The target was a DUF424 domain-containing protein, and the binder was a nanobody (VHH). The site lay mainly on the target's β-strands, with adjoining helix and loop residues, and mixed hydrophobic side chains with charged and polar ones.

Target sequence: MIYVKVYRVQGEVLLAACDEELLGKTFREGELKLEVKERFYRGELVEEDRLKELLDEATIANLTGERCVSKAIELGYVDPERVLRIQGVPHAQMARLFF

Starting nanobody sequence: EVQLLESGGGEVQPGGSLRLSCAASGFTLSLYKMSWYRQAPGKQREWVSTINIDGDIDYAESVKGRFTISRDNAKNTLYLQMSSLRAEDTAVYYCAAAISNNLDFRYGPSSLYDYWGQGTLVTVKP

This is the structural model for those sequences.
């Protein structure tokens, strides 16, 4: 399952999503550190169908973990060449700019 | 369109103070990781300070205790309060925004930031 948390500020909708097992963990590679902070990601636990609905609505997404990132790639929201991996853990973002 | 516009630079004597501002337009600043970088003449761009979307703040060791990063979400503006300025603080200062991420990359490449301002020059007289 996937943790999801939604932030709504001034017309923007930020989806923070991470694979369930990653919550609270820290990954390091060289000078990079990826922290999967509970304060940022801990919200509802959902399945991938619900993640799709939330991604469709979001203006910004912050995604961590193979399930989150793979689903976003599958749906066309994330370019696989822009995915960063820290100790094998994928991290990616999506943004939709308003006109 | 997305735009970052720095202001507040200038000349100052050693020990002096300046406050830099970075006005953001085209996005909601509080939903982005915001940083200050600086580039002295002939040097590579170096990280100065970051405020994350969750409010966590960090500083480069060389400025810790002298510089304070902050933001005003109502004005969509990032600030850097600089005090006890030294000659080695002379540089062009840039604000930068990263689309919401949780990477800590004090030494990470500037390519991890998506939007950059044009910079404001700070000169600390010898």
């Amino acid at each position: 399952m996937i943790y999801v948390k939604v932030y709504r500020v001034q017309g923007e909708v930020l989806l923070a999503a991470c694979d369930e097992e990653l919550l609270g963990k820290t990954f390091r590679e060289g000078e990079l550190k990826l922290e999967v902070k509970e304060r940022f990601y801990r919200g509802e636990l959902v399945e991938e169908d619900r993640l799709k609905e939330l991604l469709d609505e979001a203006t910004i997404a912050n995604l961590t973990g193979e399930r989150c990132v793979s689903k976003a790639i599958e749906l066309g929201y994330v370019d696989p060449e822009r995915v960063l991996r820290i100790q094998g853990v994928p991290h990616a973002q999506m943004a939709r700019l308003f006109f | 369109e997305v735009q970052l516009l720095e202001s507040g630079g200038g000349e100052v004597q050693p020990g002096g103070s300046l406050r830099l501002s970075c006005a953001a337009s085209g996005f909601t600043l509080s939903l982005y990781k915001m940083s200050w970088y600086r580039q002295a003449p002939g040097k590579q761009r170096e990280w100065v300070s970051t405020i994350n979307i969750d409010g966590d703040i960090d500083y480069a060791e060389s400025v810790k205790g002298r510089f304070t990063i902050s933001r005003d979400n109502a004005k969509n503006t990032l600030y850097l309060q600089m005090s006890s300025l030294r000659a080695e603080d002379t540089a062009v200062y840039y604000c930068a925004a990263a689309i919401s991420n949780n990477l800590d990359f004090r030494y990470g490449p500037s390519s991890l930031y998506d939007y950059w301002g044009q910079g404001t020059l700070v000169t600390v007289k010898p």

Every structure and outcome described here was computed, and none rests on a binding measurement. Residues are numbered sequentially along each chain, without an antibody numbering scheme.

In the starting design, CDR1 lay against target V9, E12, L14 and I60. CDR2 met target F40 and formed salt bridges with K37 and R39, while CDR3 stretched from target E31 and K33 to H91 and Q93. This design was the first reference, meaning the best design so far, from which each variant was made and against which it was judged.

Variant 1, N101→Y in CDR3, came out behind in the prediction. The asparagine had rested against target H91 and Q93, whereas the tyrosine lay against F40. Binder N102 gained a backbone hydrogen bond with target E35, but the larger ring may have fitted poorly where the small amide had been.

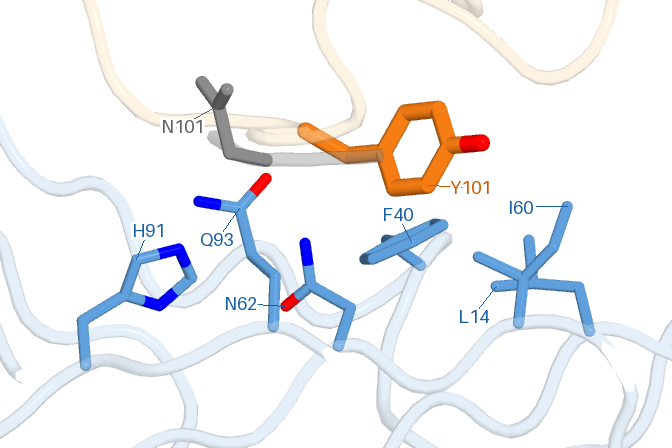
N101→Y is shown with the old side chain in gray, the new one in orange, and target residues including F40, H91 and Q93 in blue. The close-ups each come from a single predicted structure, whose polar contacts are dashed; a bond that most other predictions lack is treated as absent in the text.

Variant 2, N102→D/D104→E, was predicted to be harmless but no better, and was not kept. D102 preserved the contacts with target F40 and Y41, reached L34, and added hydrogen bonds to T64 and the E35 backbone. E104 retained the backbone pairing with target K33 but lost the salt bridge to it. Gains and losses may have cancelled, although the two edits could not be judged separately.

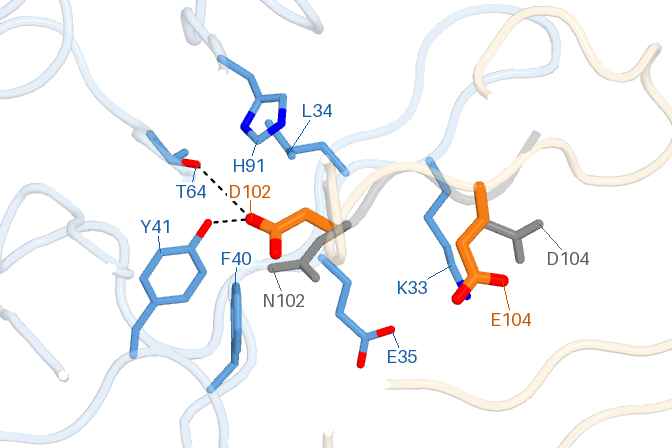
N102→D/D104→E is shown with target K33, L34, E35, F40, Y41 and T64.

In variant 3, the CDR1 edit L31→M was predicted to be very harmful. Leucine had nestled among target V9, E12, L14 and I60, and with methionine the nanobody could not be placed reliably. This largely hydrophobic patch may prefer a compact, branched side chain to a longer, flexible one, though there were no dependable new contacts to support that inference.

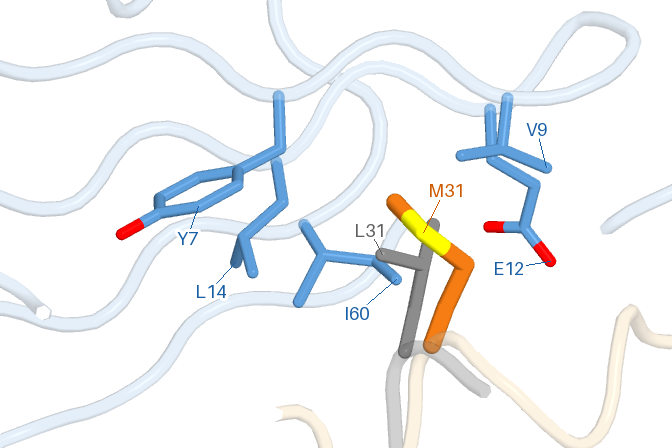
L31→M is shown among target Y7, V9, E12, L14 and I60.

Variant 4, D54→L/N102→S, came out far ahead in the prediction. In CDR2, D54 had formed salt bridges with target K37 and R39. Leucine gave these up, lay against R39 and F40, and hydrogen-bonded to R39 through its backbone. A nonpolar side chain plausibly suited the phenyl ring and the aliphatic stem of the arginine. In CDR3, S102 kept the hydrogen bond to target Y41, left F40 and paired its backbone with that of E35. Binder I53 also gained contact with target Y7. This comparison alone could not divide the credit, and both edits were carried forward in the new reference.

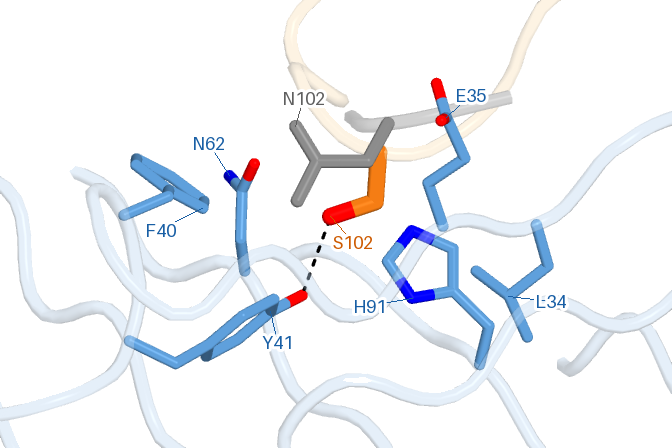
N102→S is shown with target L34, E35, F40, Y41, N62 and H91.

With N101→Y/D104→E, variant 5 fell far behind this reference in the prediction. N101, which now touched target F40 and made a backbone hydrogen bond to N62, gave way to a tyrosine lying by R82 and L84. E104 formed a salt bridge with target K37 but no longer paired with the K33 backbone. Such different partners suggested that CDR3 had slipped out of position.

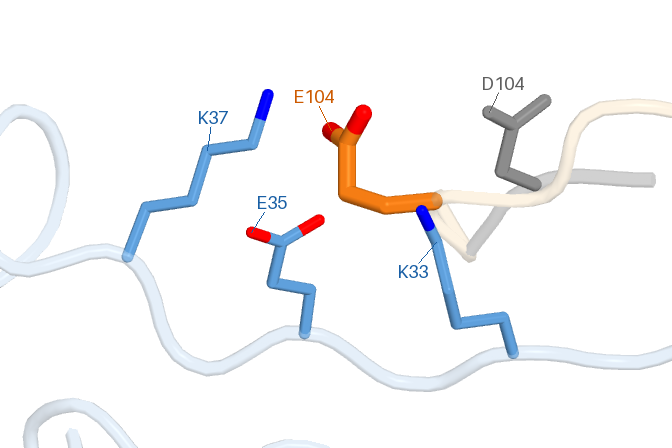
D104→E is shown beside target K33, E35 and K37.

Variant 6 reversed a charge with D104→R and was predicted to be strongly harmful. The backbone pairing with target K33 survived, but whereas aspartate had been near the like charge of E35, arginine was near that of K33. Repulsion from the lysine, the added bulk, or both could have been responsible.

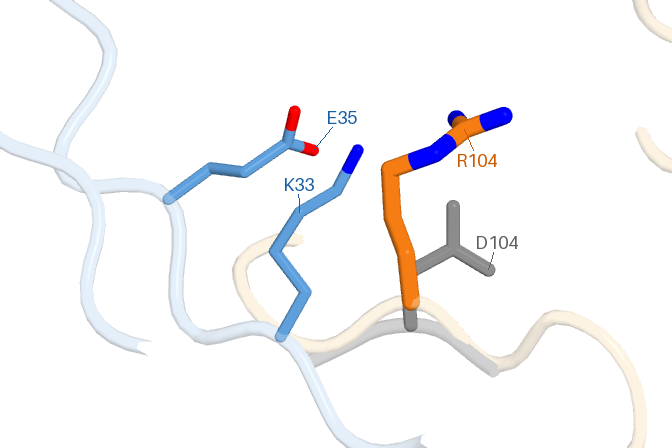
D104→R is shown with target K33 and E35.

Y32→S in CDR1 put variant 7 far behind in the prediction. The tyrosine had leaned on target I60, and no trustworthy arrangement of the complex emerged without it. Serine was probably too small and polar to cover that hydrophobic side chain.

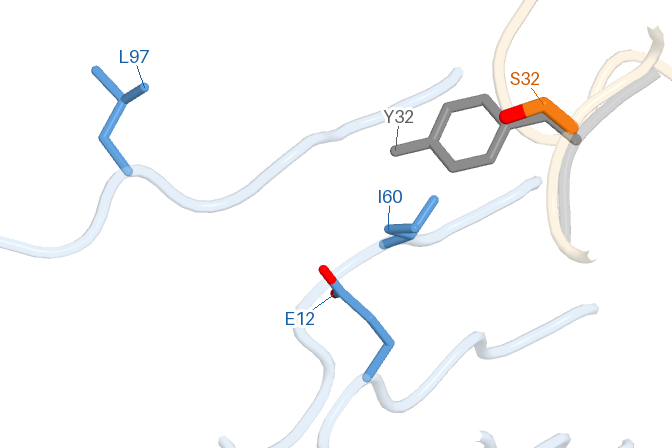
Y32→S is shown near target E12, I60 and L97.

Variant 8, F105→V, was also predicted to be very harmful. Phenylalanine had only grazed target E31 and L32, and valine made no lasting contact. Elsewhere, the backbones of binder I99 and N101 lost their hydrogen bonds to target N62. The direct contact seemed too slight to explain the result, so the ring may have helped to hold CDR3 in shape.

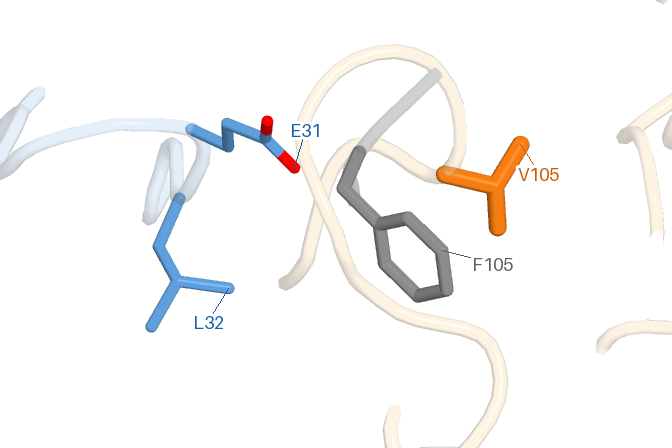
F105→V is shown beside target E31 and L32.

Variant 9, S111→R, came out level with the reference in the prediction and was not adopted. Serine had no steady partner on the target, and arginine merely brushed L32. A position at the rim presumably left room for a long, charged side chain to remain in solvent.

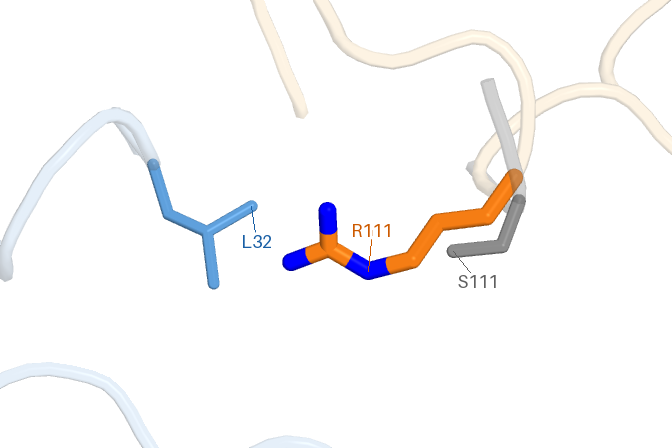
S111→R is shown with target L32.

The prediction placed variant 10, S100→Y/L103→Q, far behind. Y100 lost the serine's hydrogen bond to target H91, although it touched L84, H91 and Q93 and bonded to Q93 through its backbone. L103 had sat against target L34 and H91, whereas glutamine lay by K37 and F40. Hydrogen bonds from binder N101 to target N62 and from binder S102 to target Y41 also disappeared. Either crowding at position 100 or the loss of a hydrophobic anchor at 103 could have displaced the loop.

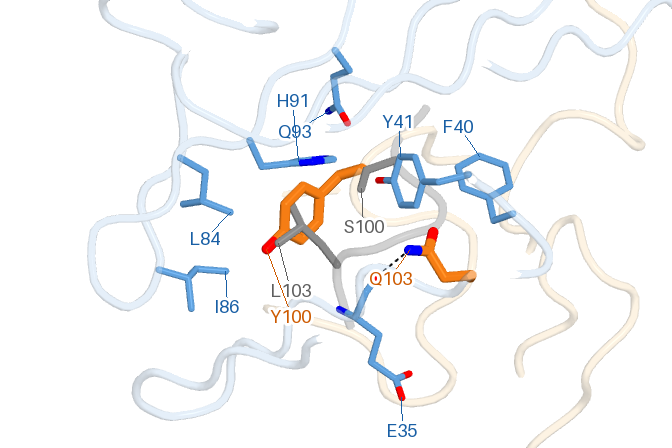
S100→Y/L103→Q is shown with the old binder laid onto the new pose, near target F40, Y41, L84, H91 and Q93.

Variant 11 restored the original residue with S102→N, which was predicted to be highly harmful. Asparagine kept the serine's bonds to target E35 and Y41 and added others to N62, T64 and H91, but the backbones of binder I99 and N101 lost their bonds to N62. The amide may have competed with the loop's own backbone for that residue. The reversal showed that serine mattered in the presence of L54, and that extra hydrogen bonds need not improve a design.

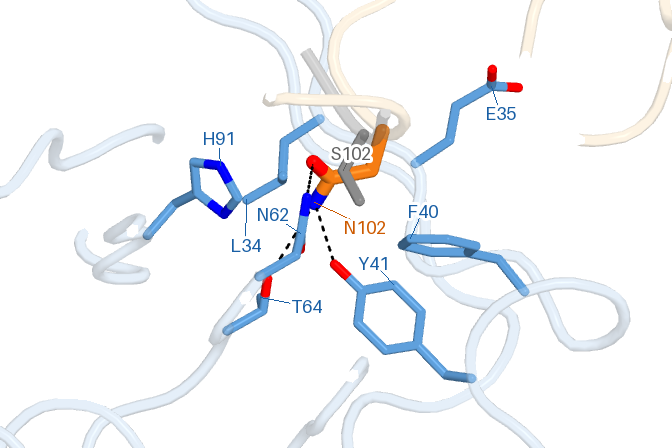
S102→N is shown among target E35, Y41, N62, T64 and H91.

In variant 12, F105→Y was predicted to be harmless, and the reference stayed as it was. Tyrosine made no persistent target contact, losing even the faint touch on E31 and L32. Since valine had likewise lacked contact yet fared much worse, the aromatic ring probably served the loop's own structure.

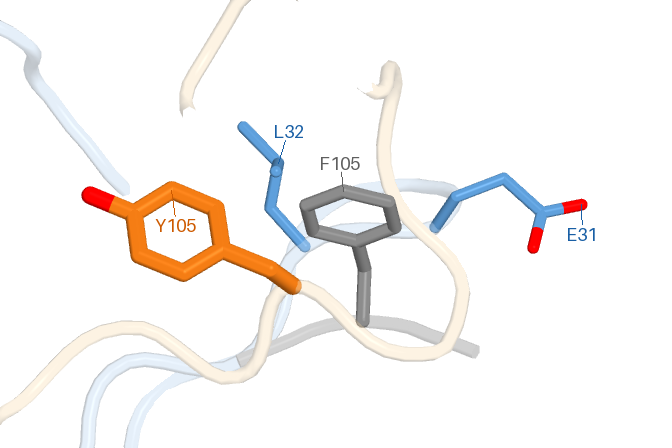
F105→Y is shown near target E31 and L32.

Variant 13, Y115→K, made little difference to the prediction and was not retained. Tyrosine had touched target L97, while lysine met F98, as did binder V2, F27 and Y32. These added contacts near the target's C-terminus apparently counted for little.

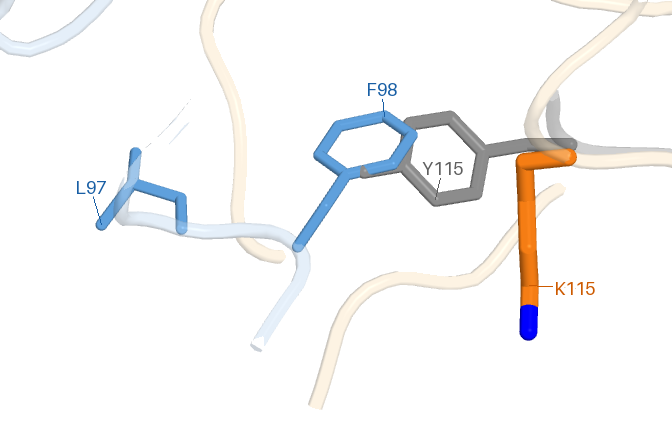
Y115→K is shown with target L97 and F98.

D104→S left variant 14 about even with the reference in the prediction, so aspartate stayed. Serine kept the backbone pairing with target K33, gave up the packing against it and removed the negative charge near E35. Binder R106 gained a backbone pairing with target E31. Position 104 therefore seemed to work chiefly through its main chain.

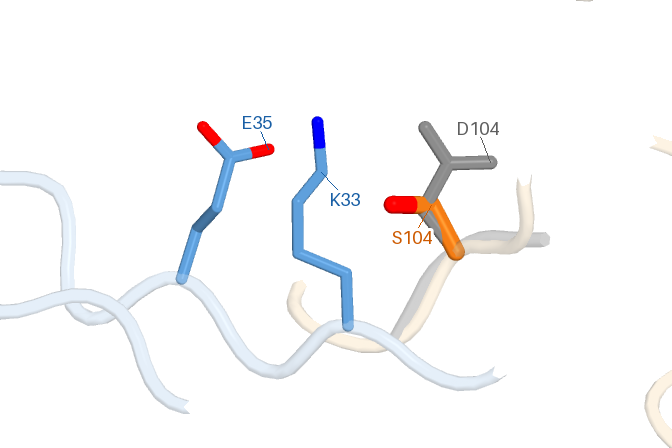
D104→S is shown beside target K33 and E35.

Variant 15 carried D104→E alone, an edit predicted to be harmless but not carried forward. Like aspartate, glutamate paired with the backbone of target K33 and lay near the like charge of E35, while binder F105 settled against target E31. This pointed to N101→Y, alone or in combination, as the source of the loss in variant 5.

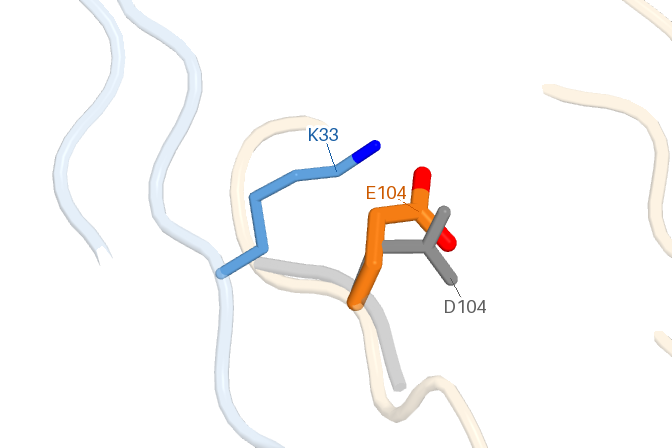
D104→E is shown with target K33.

For variant 16, L112→E, the predicted harm was large. Leucine had lain against target L32, and the glutamate variant had no reliable placement on the target. Putting a charge into a leucine-to-leucine contact was probably costly, and may also have disturbed the fold of CDR3.

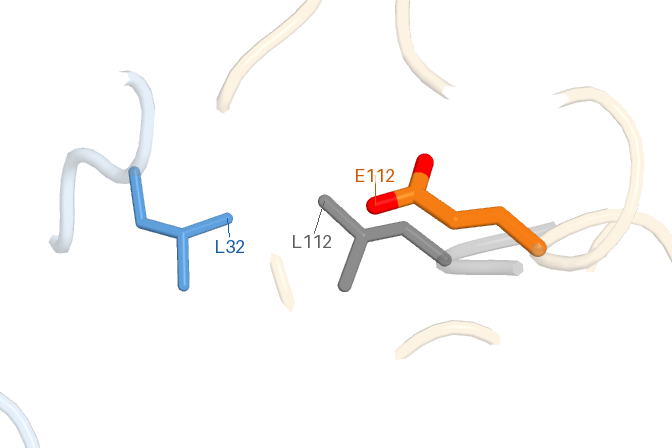
L112→E is shown next to target L32.

Variant 17, S102→Y, came out ahead in the prediction and became the reference. Tyrosine kept the backbone pairing with target E35 and exchanged the serine's hydrogen bond to Y41 for packing against E35, K37 and F40. Binder S100 and D114 gained hydrogen bonds to target Q93, and binder I99 reached I60. Losses included the contact of binder L31 with I60 and the salt bridge of binder D56 with K37. The ring plausibly benefited from covering F40 and the aliphatic parts of the charged residues. Size alone could not explain this position, since both the smaller serine and the larger tyrosine were favored over asparagine.

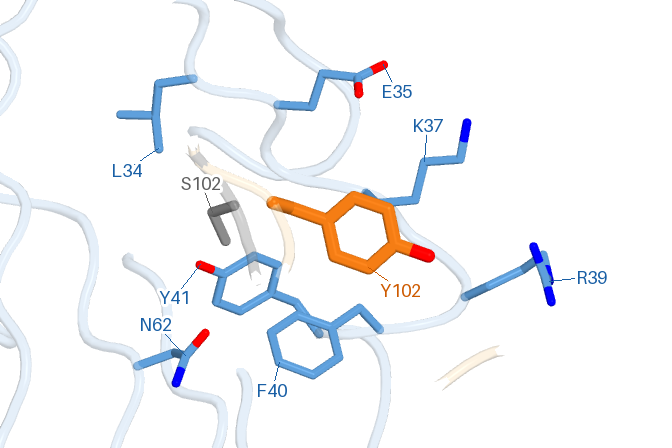
S102→Y is shown among target L34, E35, K37, F40 and Y41.

Variant 18, F27→H in CDR1, came out far behind that reference in the prediction. Phenylalanine had scarcely reached target E12, whereas histidine lay against it and formed a hydrogen bond. The salt bridge from binder D56 to target K37 returned, but binder T28 and Y102 lost their packing against E12 and E35 respectively, and binder N101 lost its bond to N62. Phenylalanine may have supported CDR1 from within, a role the more polar ring could have filled poorly.

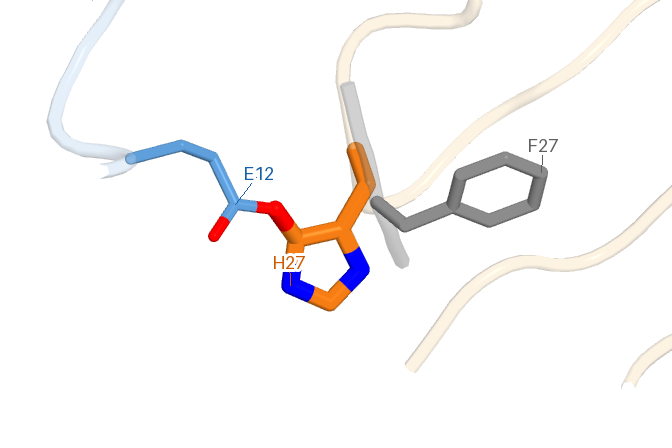
F27→H is shown with target E12.

The best design overall was variant 17, which differed from the start by D54→L/N102→Y. It came out far ahead of the starting design in the prediction, and its interface was modelled with confidence.

Final nanobody sequence: EVQLLESGGGEVQPGGSLRLSCAASGFTLSLYKMSWYRQAPGKQREWVSTINILGDIDYAESVKGRFTISRDNAKNTLYLQMSSLRAEDTAVYYCAAAISNYLDFRYGPSSLYDYWGQGTLVTVKP

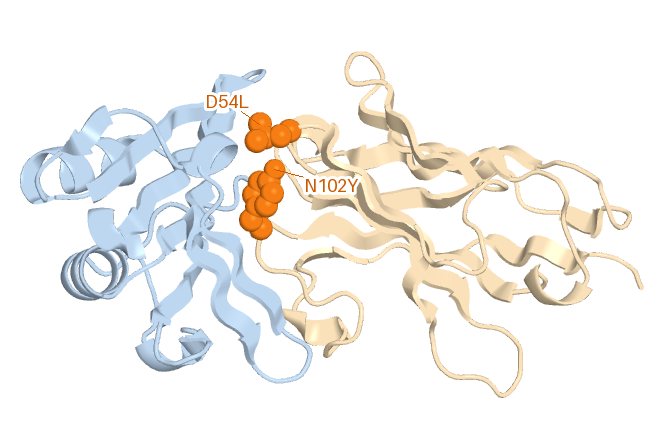
The whole final complex is shown with the target in pale blue, the binder in pale orange and the side chains changed by D54→L/N102→Y as orange spheres.

For this target, the predictions favored a binder that combined hydrophobic cover with backbone pairing along a strand. In CDR1, they favored leucine at 31 against target V9 and L14, and tyrosine at 32 against I60. In CDR2, the best design set nonpolar I53 and L54 against target F40 and kept a salt bridge from D56 to R39, although the leucine edit was never judged alone. In CDR3, the backbones of positions 102 and 104 paired with target E35 and K33, and those of I99 and N101 bonded to N62. Tyrosine was the best residue tried at 102, while 104 accepted aspartate, glutamate or serine. The predictions also favored keeping F27, an aromatic ring at 105 and leucine at 112, even where direct contact was slight.

Positions 111 and 115 tolerated a positive charge without benefit. The changes to avoid were tyrosine at 101, a return to asparagine at 102, arginine at 104, glutamate at 112, and a bulky residue at 100 together with a polar one at 103. In CDR1, even the modest substitutions of methionine at 31 and histidine at 27 were predicted to be very harmful.